The target is a PqqD family protein from an unclassified Sphingobacterium, possibly a single domain of it.

Target sequence: MKIRSELTLRKIGDDYLIVEPDQGMVDFSRVFSLNHTAAYLFTQLQGKEFEMESAQMLLKERYGITEDVADRDSKTIIGLFRKENLLYP

Starting nanobody, numbered sequentially along the chain: QVQLAETGGGLVQPGGARTLSCAASESLSSIYAMGWYRQAPGKPRELVAEIDIGGRTRYGDSLKGRFTISRDNAANTVNLQMNNLAPEDTALYYCNAIKVGRYMDIGYWGQGTQVTVSS

Here is the predicted structure of the unmutated complex.
Amino acid sequence: MKIRSELTLRKIGDDYLIVEPDQGMVDFSRVFSLNHTAAYLFTQLQGKEFEMESAQMLLKERYGITEDVADRDSKTIIGLFRKENLLYP
Amino acid sequence: QVQLAETGGGLVQPGGARTLSCAASESLSSIYAMGWYRQAPGKPRELVAEIDIGGRTRYGDSLKGRFTISRDNAANTVNLQMNNLAPEDTALYYCNAIKVGRYMDIGYWGQGTQVTVSS
């Protein structure tokens, strides 16, 4: 799996935003606002070919959570990235 | 994917009234909030009004009760009633919808509808 390289995560105030650059428009048709956990995975995994286990390990180490919680949360977040076309096909 | 269609823009006389309408492609019950933003020439986009799924409203600071947002669940629309329009209300008005998730919120924007108040 790989996150689309053209996407840029920006921190604006307390918000983590992704705006799709391919439209180049002032009014964006999609703006993604990520929480701290989703933003962390996005920034750590972008630019890499990764497996689900990499995302699980990142959450476990960063937040000190159990393996079961890290597995559930990483699968949910990466599933959302896939569903919303933030990953390459 | 939420698609938004704005209607109701056009030319209006000072002191006049106008209703903007935004139709959503999904049920409003699946959308956390919808609202209106505007952008005047040379100015940043600003909040006009927002209404959430519970019917709670929020207005931009500069509007002082001249504008009213409402939702029509049967029509799947959110409407902006604008009263006592002035030249400073001239702007491109955008519909916005927000879907909220545990890890990610998604904002959807319409293409905008122009409101022009003659001087």
């Amino acid at each position: 799996m790989k996150i689309r390289s053209e996407l840029t995560l920006r921190k604006i105030g307390d918000d983590y935003l992704i705006v799709e650059p391919d439209q180049g428009m002032v009014d964006f048709s999609r703006v993604f606002s990520l929480n701290h956990t989703a933003a962390y995975l996005f920034t750590q995994l972008q630019g890499k070919e990764f497996e689900m286990e990499s995302a699980q390990m990142l959450l476990k180490e960063r937040y000190g959570i159990t393996e079961d919680v890290a597995d559930r949360d990483s699968k949910t977040i990466i599933g959302l990235f896939r569903k919303e076309n933030l990953l390459y096909p | 994917q939420v698609q938004l269609a704005e209607t109701g823009g056009g030319l209006v006389q000072p002191g006049g009234a106008r209703t903007l309408s935004c139709a959503a492609s999904e049920s409003l019950s699946s959308i956390y909030a919808m609202g209106w933003y505007r952008q005047a020439p040379g100015k940043p986009r600003e909040l006009v009004a927002e209404i959430d799924i519970g019917g709670r409203t929020r207005y931009g600071d500069s509007l002082k009760g001249r504008f009213t947002i409402s939702r029509d669940n049967a029509a799947n629309t959110v409407n902006l009633q604008m009263n006592n329009l002035a030249p400073e209300d001239t702007a491109l008005y955008y519909c916005n919808a927000i879907k909220v998730g545990r890890y990610m919120d998604i904002g959807y924007w319409g293409q905008g509808t122009q409101v022009t108040v003659s001087s």

All structures and binding outcomes here come from computed models of the complex, and none has been measured.

## Step 1: M104F

Q: How does M104F stack up on predicted binding against the parent, the best design so far?

A: Far behind it. In the starting design, M104 of the nanobody's CDR3 loop rests against the target's hydrophobic F32, L34 and F81. The variant cannot be placed on the target with confidence. Phenylalanine is also hydrophobic, but its rigid ring may not fit where a flexible methionine does.

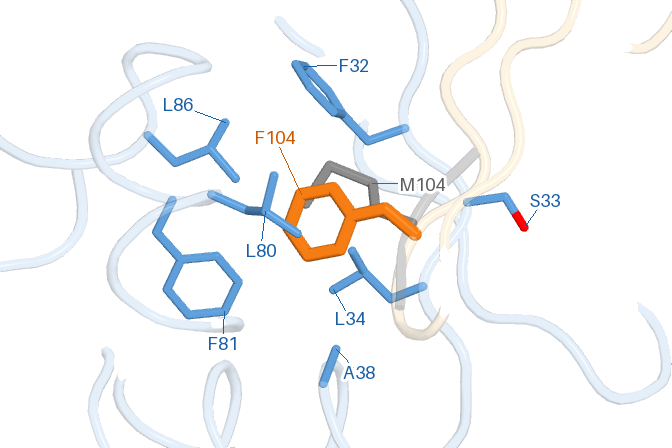
M104F beside target F32, L34 and F81, with the old side chain gray, the new one orange and target residues blue. Each close-up shows one of several predicted models, with close polar atoms joined by dashes; only those that persist from model to model count as bonds in the text.

## Step 2: R102N and Y108T

Q: Could you check whether R102N with Y108T gives the target a stronger partner?

A: No, a much weaker one is predicted. In the parent's CDR3, R102 makes a backbone hydrogen bond to target N35 and lies near the like-charged R72, while Y108 leans on target R30. The pair removes both a possible repulsion and an aromatic contact, but no reliable complex emerges and neither substitution can be singled out.

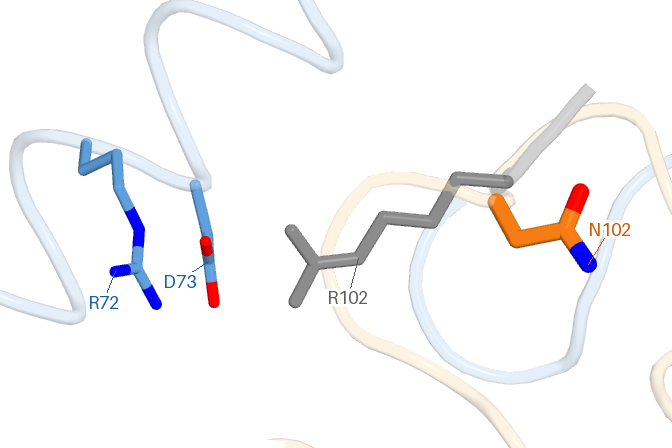
R102N near target R72 and D73.

## Step 3: Y108K

Q: Is Y108K likely to strengthen binding?

A: No, it is expected to weaken it greatly. The variant has no dependable docked structure. Lysine replaces the CDR3 ring lying against target R30 with a positive charge, which would plausibly repel that arginine.

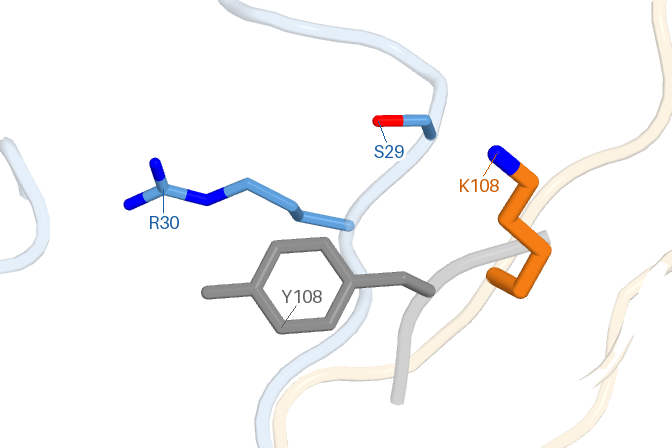
Y108K near target S29 and R30.

## Step 4: I106L

Q: Compare I106L with the parent: which is predicted to bind more tightly?

A: The parent, by a wide margin. Its I106, in CDR3, touches target F32 and E84, whereas the variant's placement is uncertain. Leucine is the same size but branches farther from the backbone. Isoleucine's early branch favors an extended chain, which may matter because its neighbors pair with a target strand.

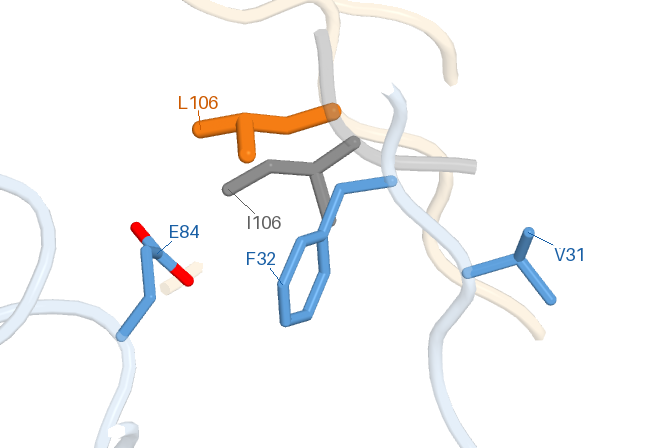
I106L with target V31, F32 and E84.

## Step 5: I106P and G107L

Q: Where does I106P with G107L stand against the parent?

A: Far behind in predicted binding. The parent's I106 contacts target F32 and E84, and the next CDR3 residue, G107, hydrogen-bonds backbone to backbone with target V31. The variant finds no convincing position. Proline could distort this strand pairing and leucine adds bulk, but their effects cannot be separated.

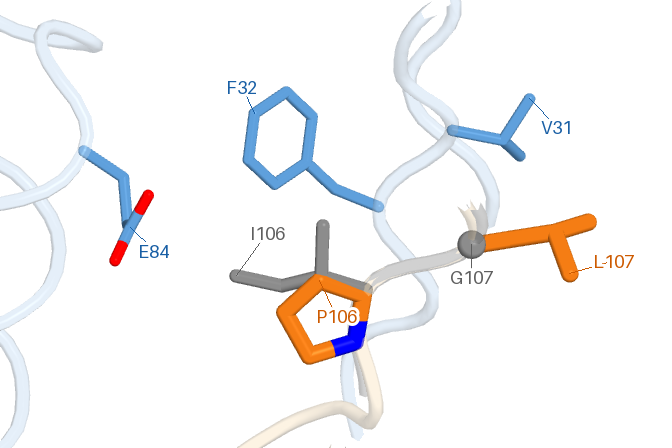
I106P and G107L laid onto the earlier design's pose, near target V31, F32 and E84.

## Step 6: M104W

Q: Does M104W give the target a stronger partner?

A: No, the prediction is for a far weaker one. Methionine's fit against target F32, L34 and F81 gives way to an unreliable model. Together with M104F, this suggests that the site has little room for a rigid aromatic side chain.

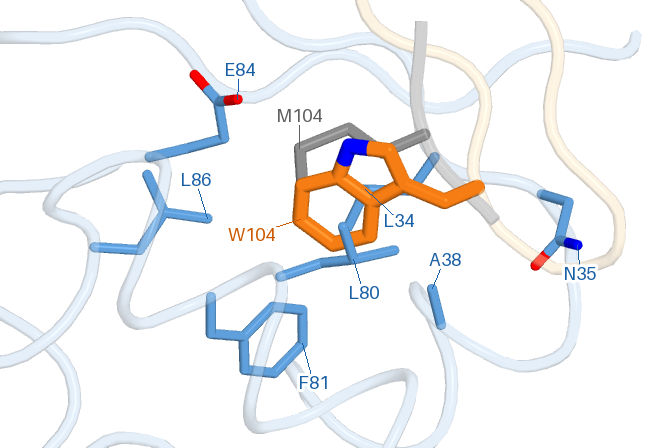
M104W among target L34, L80, F81 and E84.

## Step 7: I106M

Q: Is I106M likely to improve binding?

A: No, predicted binding falls sharply. Methionine could in principle cover target F32 as isoleucine does, yet no trustworthy arrangement results. As with leucine, hydrophobicity alone seems insufficient, which points to isoleucine's shape.

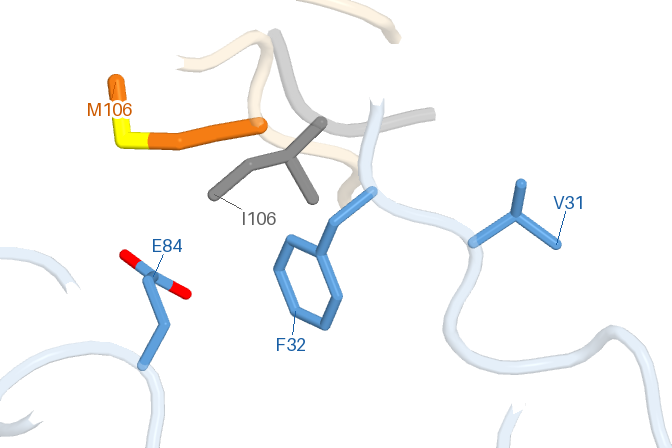
I106M with target V31, F32 and E84.

## Step 8: D105S

Q: Which is expected to bind more tightly, D105S or the parent?

A: The D105S variant, which becomes the parent. This CDR3 position keeps its main-chain hydrogen bonding with target S33, and the neighboring M104 now also reaches target L80. Serine is smaller and uncharged, so it may let the loop settle closer, perhaps also by removing a negative charge from the vicinity of target D15.

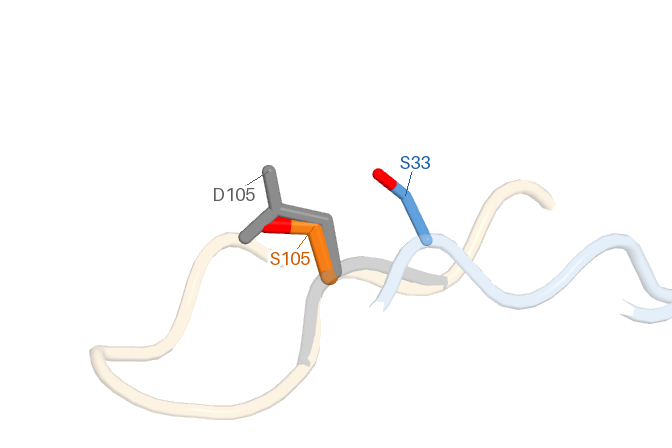
D105S beside target S33.

## Step 9: I106L

Q: How does I106L stack up against the parent that now carries S105?

A: Far behind it in the prediction. Isoleucine still lies against target F32 and E84, and the leucine variant again lacks a credible bound structure. Serine next door does not make this substitution tolerable.

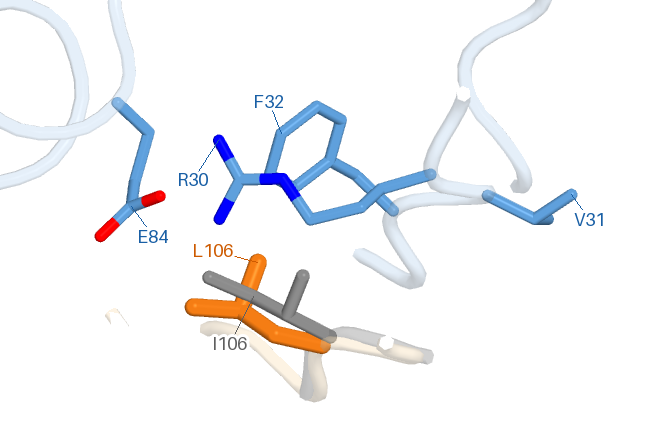
I106L with target R30, V31, F32 and E84.

## Step 10: R102P

Q: Could you check whether R102P makes a stronger partner?

A: No, a roughly equivalent one by prediction, so R102 stays. Proline preserves the backbone hydrogen bond to target N35 and removes the positive charge near target R72. In this parent, the main chain at 102 appears to matter more than the side chain.

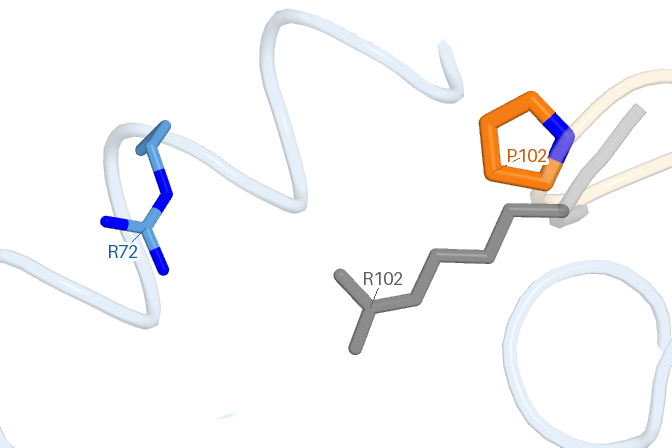
R102P near target R72.

## Step 11: M104N

Q: Is M104N likely to strengthen binding?

A: Yes, it is predicted to, and it is carried forward. Methionine touches target F32, L34, L80 and F81, while the shorter asparagine keeps only F32 and L80. Elsewhere, the nanobody's R102 gains a salt bridge with target D73, and its I106 shifts from target E84 to R30. Its Y103 loses contact with target L80, and framework residue Q1 stops packing against target R30.

A polar residue on a hydrophobic patch is not an obvious gain. Given how the aromatics fare, a compact side chain may allow the whole loop to seat differently.

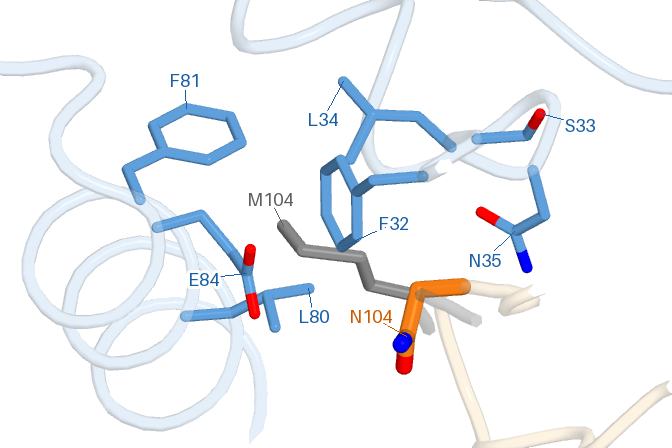
M104N among target F32, L34, L80 and F81.

## Step 12: G107Q

Q: Compare G107Q with the parent: which binds more tightly in the models?

A: The parent, by far. Its G107 pairs with the backbone of target V31, and the variant cannot be docked with any certainty. Glutamine can make the same main-chain bonds, so the contacts do not explain the drop.

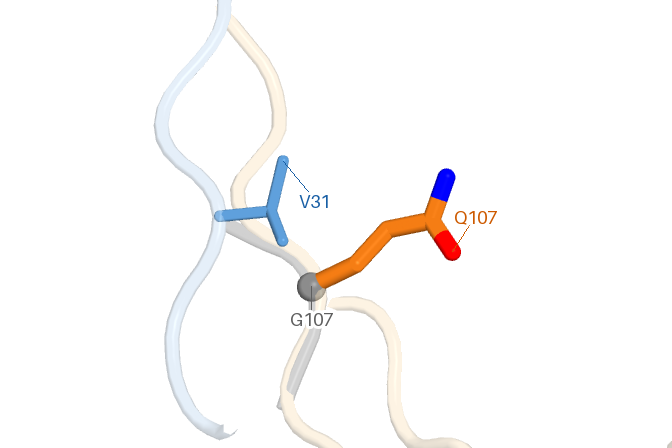
G107Q laid onto the earlier design's pose, beside target V31.

## Step 13: Y103T and N104T

Q: How does Y103T with N104T measure up to the parent?

A: Its predicted binding is far poorer. The parent's Y103, in CDR3, pairs with the backbone of target N35, hydrogen-bonds to D73, and lies against N35 and the helical residues T37, D73, T76 and I77. N104 touches target F32 and L80. The variant's position is unresolved. Threonine could hardly cover the ring's surface, although the change at 104 may also contribute.

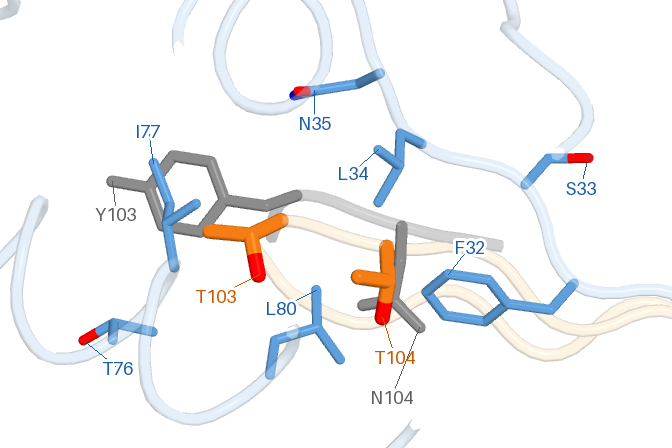
Y103T and N104T laid onto the earlier design's pose, near target F32, N35, T76, I77 and L80.

## Step 14: Y103E and I106L

Q: Does Y103E with I106L offer the target a stronger partner?

A: No, a much weaker one is expected, and the modelled complex is unreliable. Glutamate swaps the ring at 103 for a negative charge near target D73, while leucine replaces the isoleucine now resting on target R30. Repulsion is plausible, but I106L is already damaging on earlier parents and could account for the result.

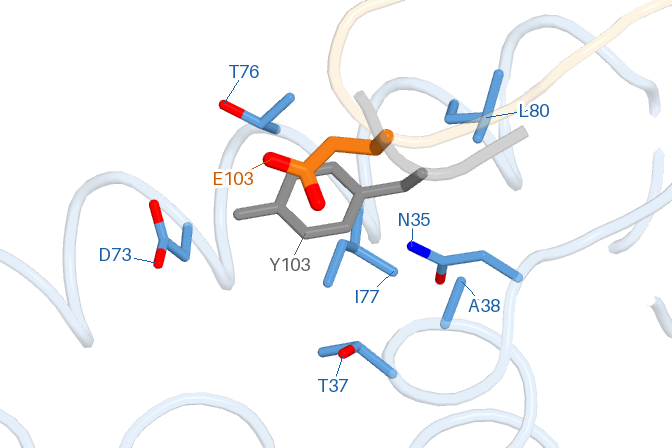
Y103E laid onto the earlier design's pose, near target N35, D73, T76 and I77.

## Step 15: Y103F and G107Q

Q: Is Y103F with G107Q likely to strengthen binding?

A: Yes, the models favor it, and both substitutions pass to the new parent. F103 gives up the hydrogen bond to target D73 but keeps the backbone pairing with N35 and the contacts with N35, T37, D73, T76 and I77. Q107 pairs with target V31 as glycine does.

G107Q alone fares very poorly on the same parent, so Y103F makes the difference when glutamine is present, suggesting that the ring matters more than its hydroxyl. Y103F is not tested alone, leaving open whether glutamine helps.

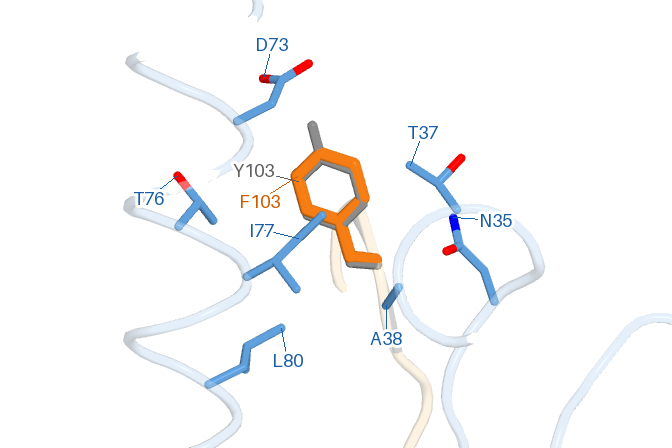
Y103F against target N35, T37, D73, T76 and I77.

## Step 16: I106R

Q: Between I106R and the parent, which is the tighter predicted binder?

A: The parent, and by a lot. Isoleucine rests on target R30, whereas arginine lies against F32 and forms a salt bridge with E84. The nanobody's Y108 also loses its contact with target R30. The new charge pair apparently cannot make up for those losses or for isoleucine's branched shape.

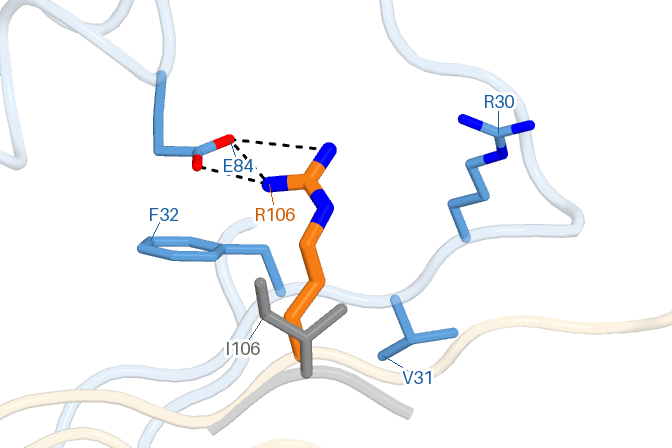
I106R with target R30, F32 and E84.

## Step 17: Q107W

Q: How does Q107W stack up against the parent?

A: Roughly level in predicted binding, so Q107 remains. The backbone pairing with target V31 persists, and the nanobody's S105 gains a hydrogen bond to target S33. The large ring adds no contact of its own, suggesting that this position works mainly through its main chain.

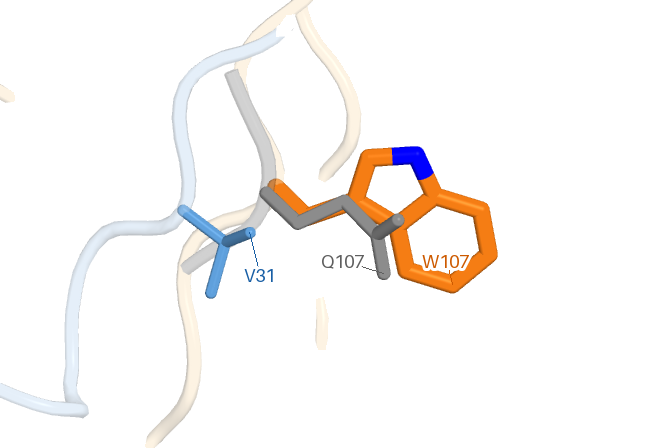
Q107W beside target V31.

## Step 18: S105N and Q107Y

Q: Could you check whether S105N with Q107Y makes a stronger partner?

A: No, it is predicted to be weaker. Both positions keep their backbone pairing, with target S33 and V31 respectively, and N105 adds hydrogen bonds to target D15 and S33. These contacts do not explain the decline. The tolerance of tryptophan at 107 casts some suspicion on asparagine, but neither substitution is isolated.

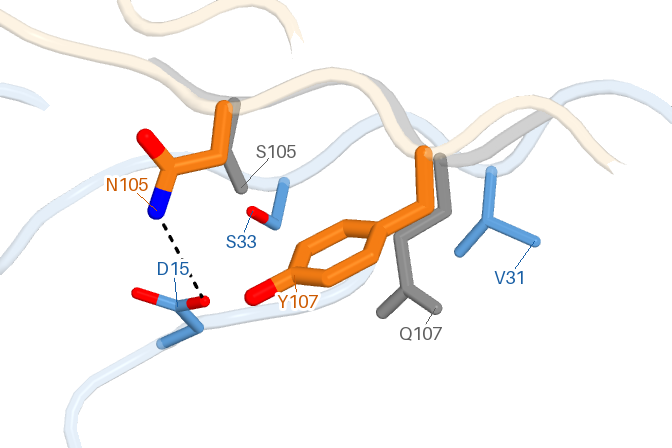
S105N and Q107Y near target D15, V31 and S33.

## Step 19: Y108W

Q: Is Y108W likely to strengthen binding?

A: No, it is predicted to be about neutral, and Y108 is kept. Tryptophan lies against target R30 just as tyrosine does. Either ring offers a flat face that suits an arginine, unlike the lysine tried earlier.

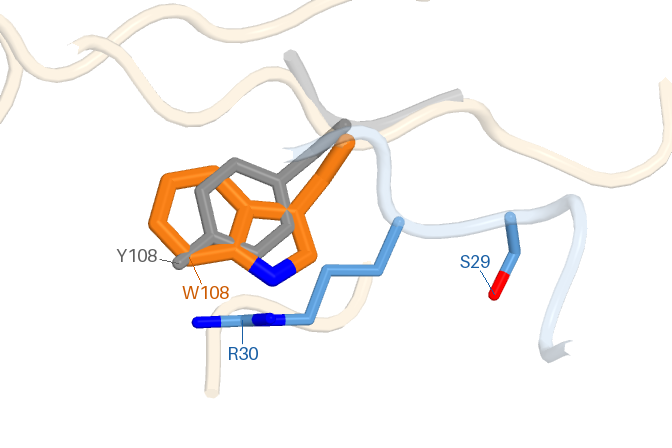
Y108W near target S29 and R30.

## The resulting design

The best design carries Y103F, M104N, D105S and G107Q. It is predicted to bind far better than the starting nanobody, and its interface is modelled with confidence.

Final sequence: QVQLAETGGGLVQPGGARTLSCAASESLSSIYAMGWYRQAPGKPRELVAEIDIGGRTRYGDSLKGRFTISRDNAANTVNLQMNNLAPEDTALYYCNAIKVGRFNSIQYWGQGTQVTVSS

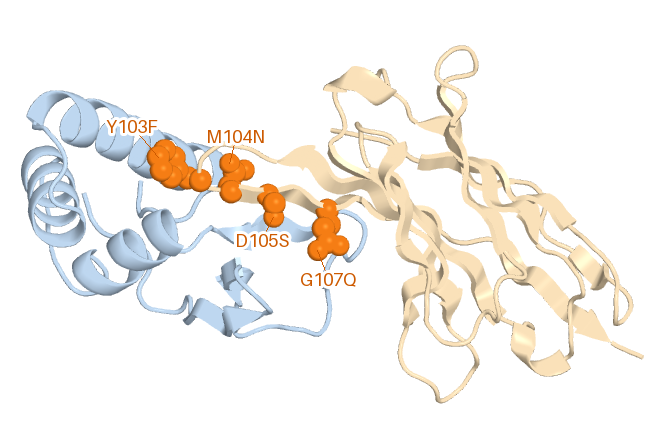
The whole final complex, with the target pale blue, the nanobody pale orange and the side chains that differ from the start as orange spheres.

## What this target wants from a binder

The predictions favor an extended CDR3 running along the target's strand. Nanobody positions 103, 105 and 107 pair through their backbones with target N35, S33 and V31, and framework W109 continues the pairing at target S29.

Among the nanobody's side chains, they favor an aromatic ring at 103 against the target's helices, a compact asparagine at 104 beside target F32 and L80, and a small, neutral serine at 105. Target R30 is met by isoleucine at 106, tyrosine or tryptophan at 108, and a hydrogen bond from Q1. Position 107 accepts glutamine or tryptophan when F103 is present. R102 forms a salt bridge with target D73, although proline serves equally well on an earlier parent.

The models argue against aromatics at 104, lysine at 108, glutamine at 107 alongside Y103, and every tested replacement of I106. Variants lacking the ring at 103 also fare poorly, though each carries a second substitution. An added salt bridge or hydrogen bond does not by itself improve predicted binding here, and the fit of the whole loop appears to count for more.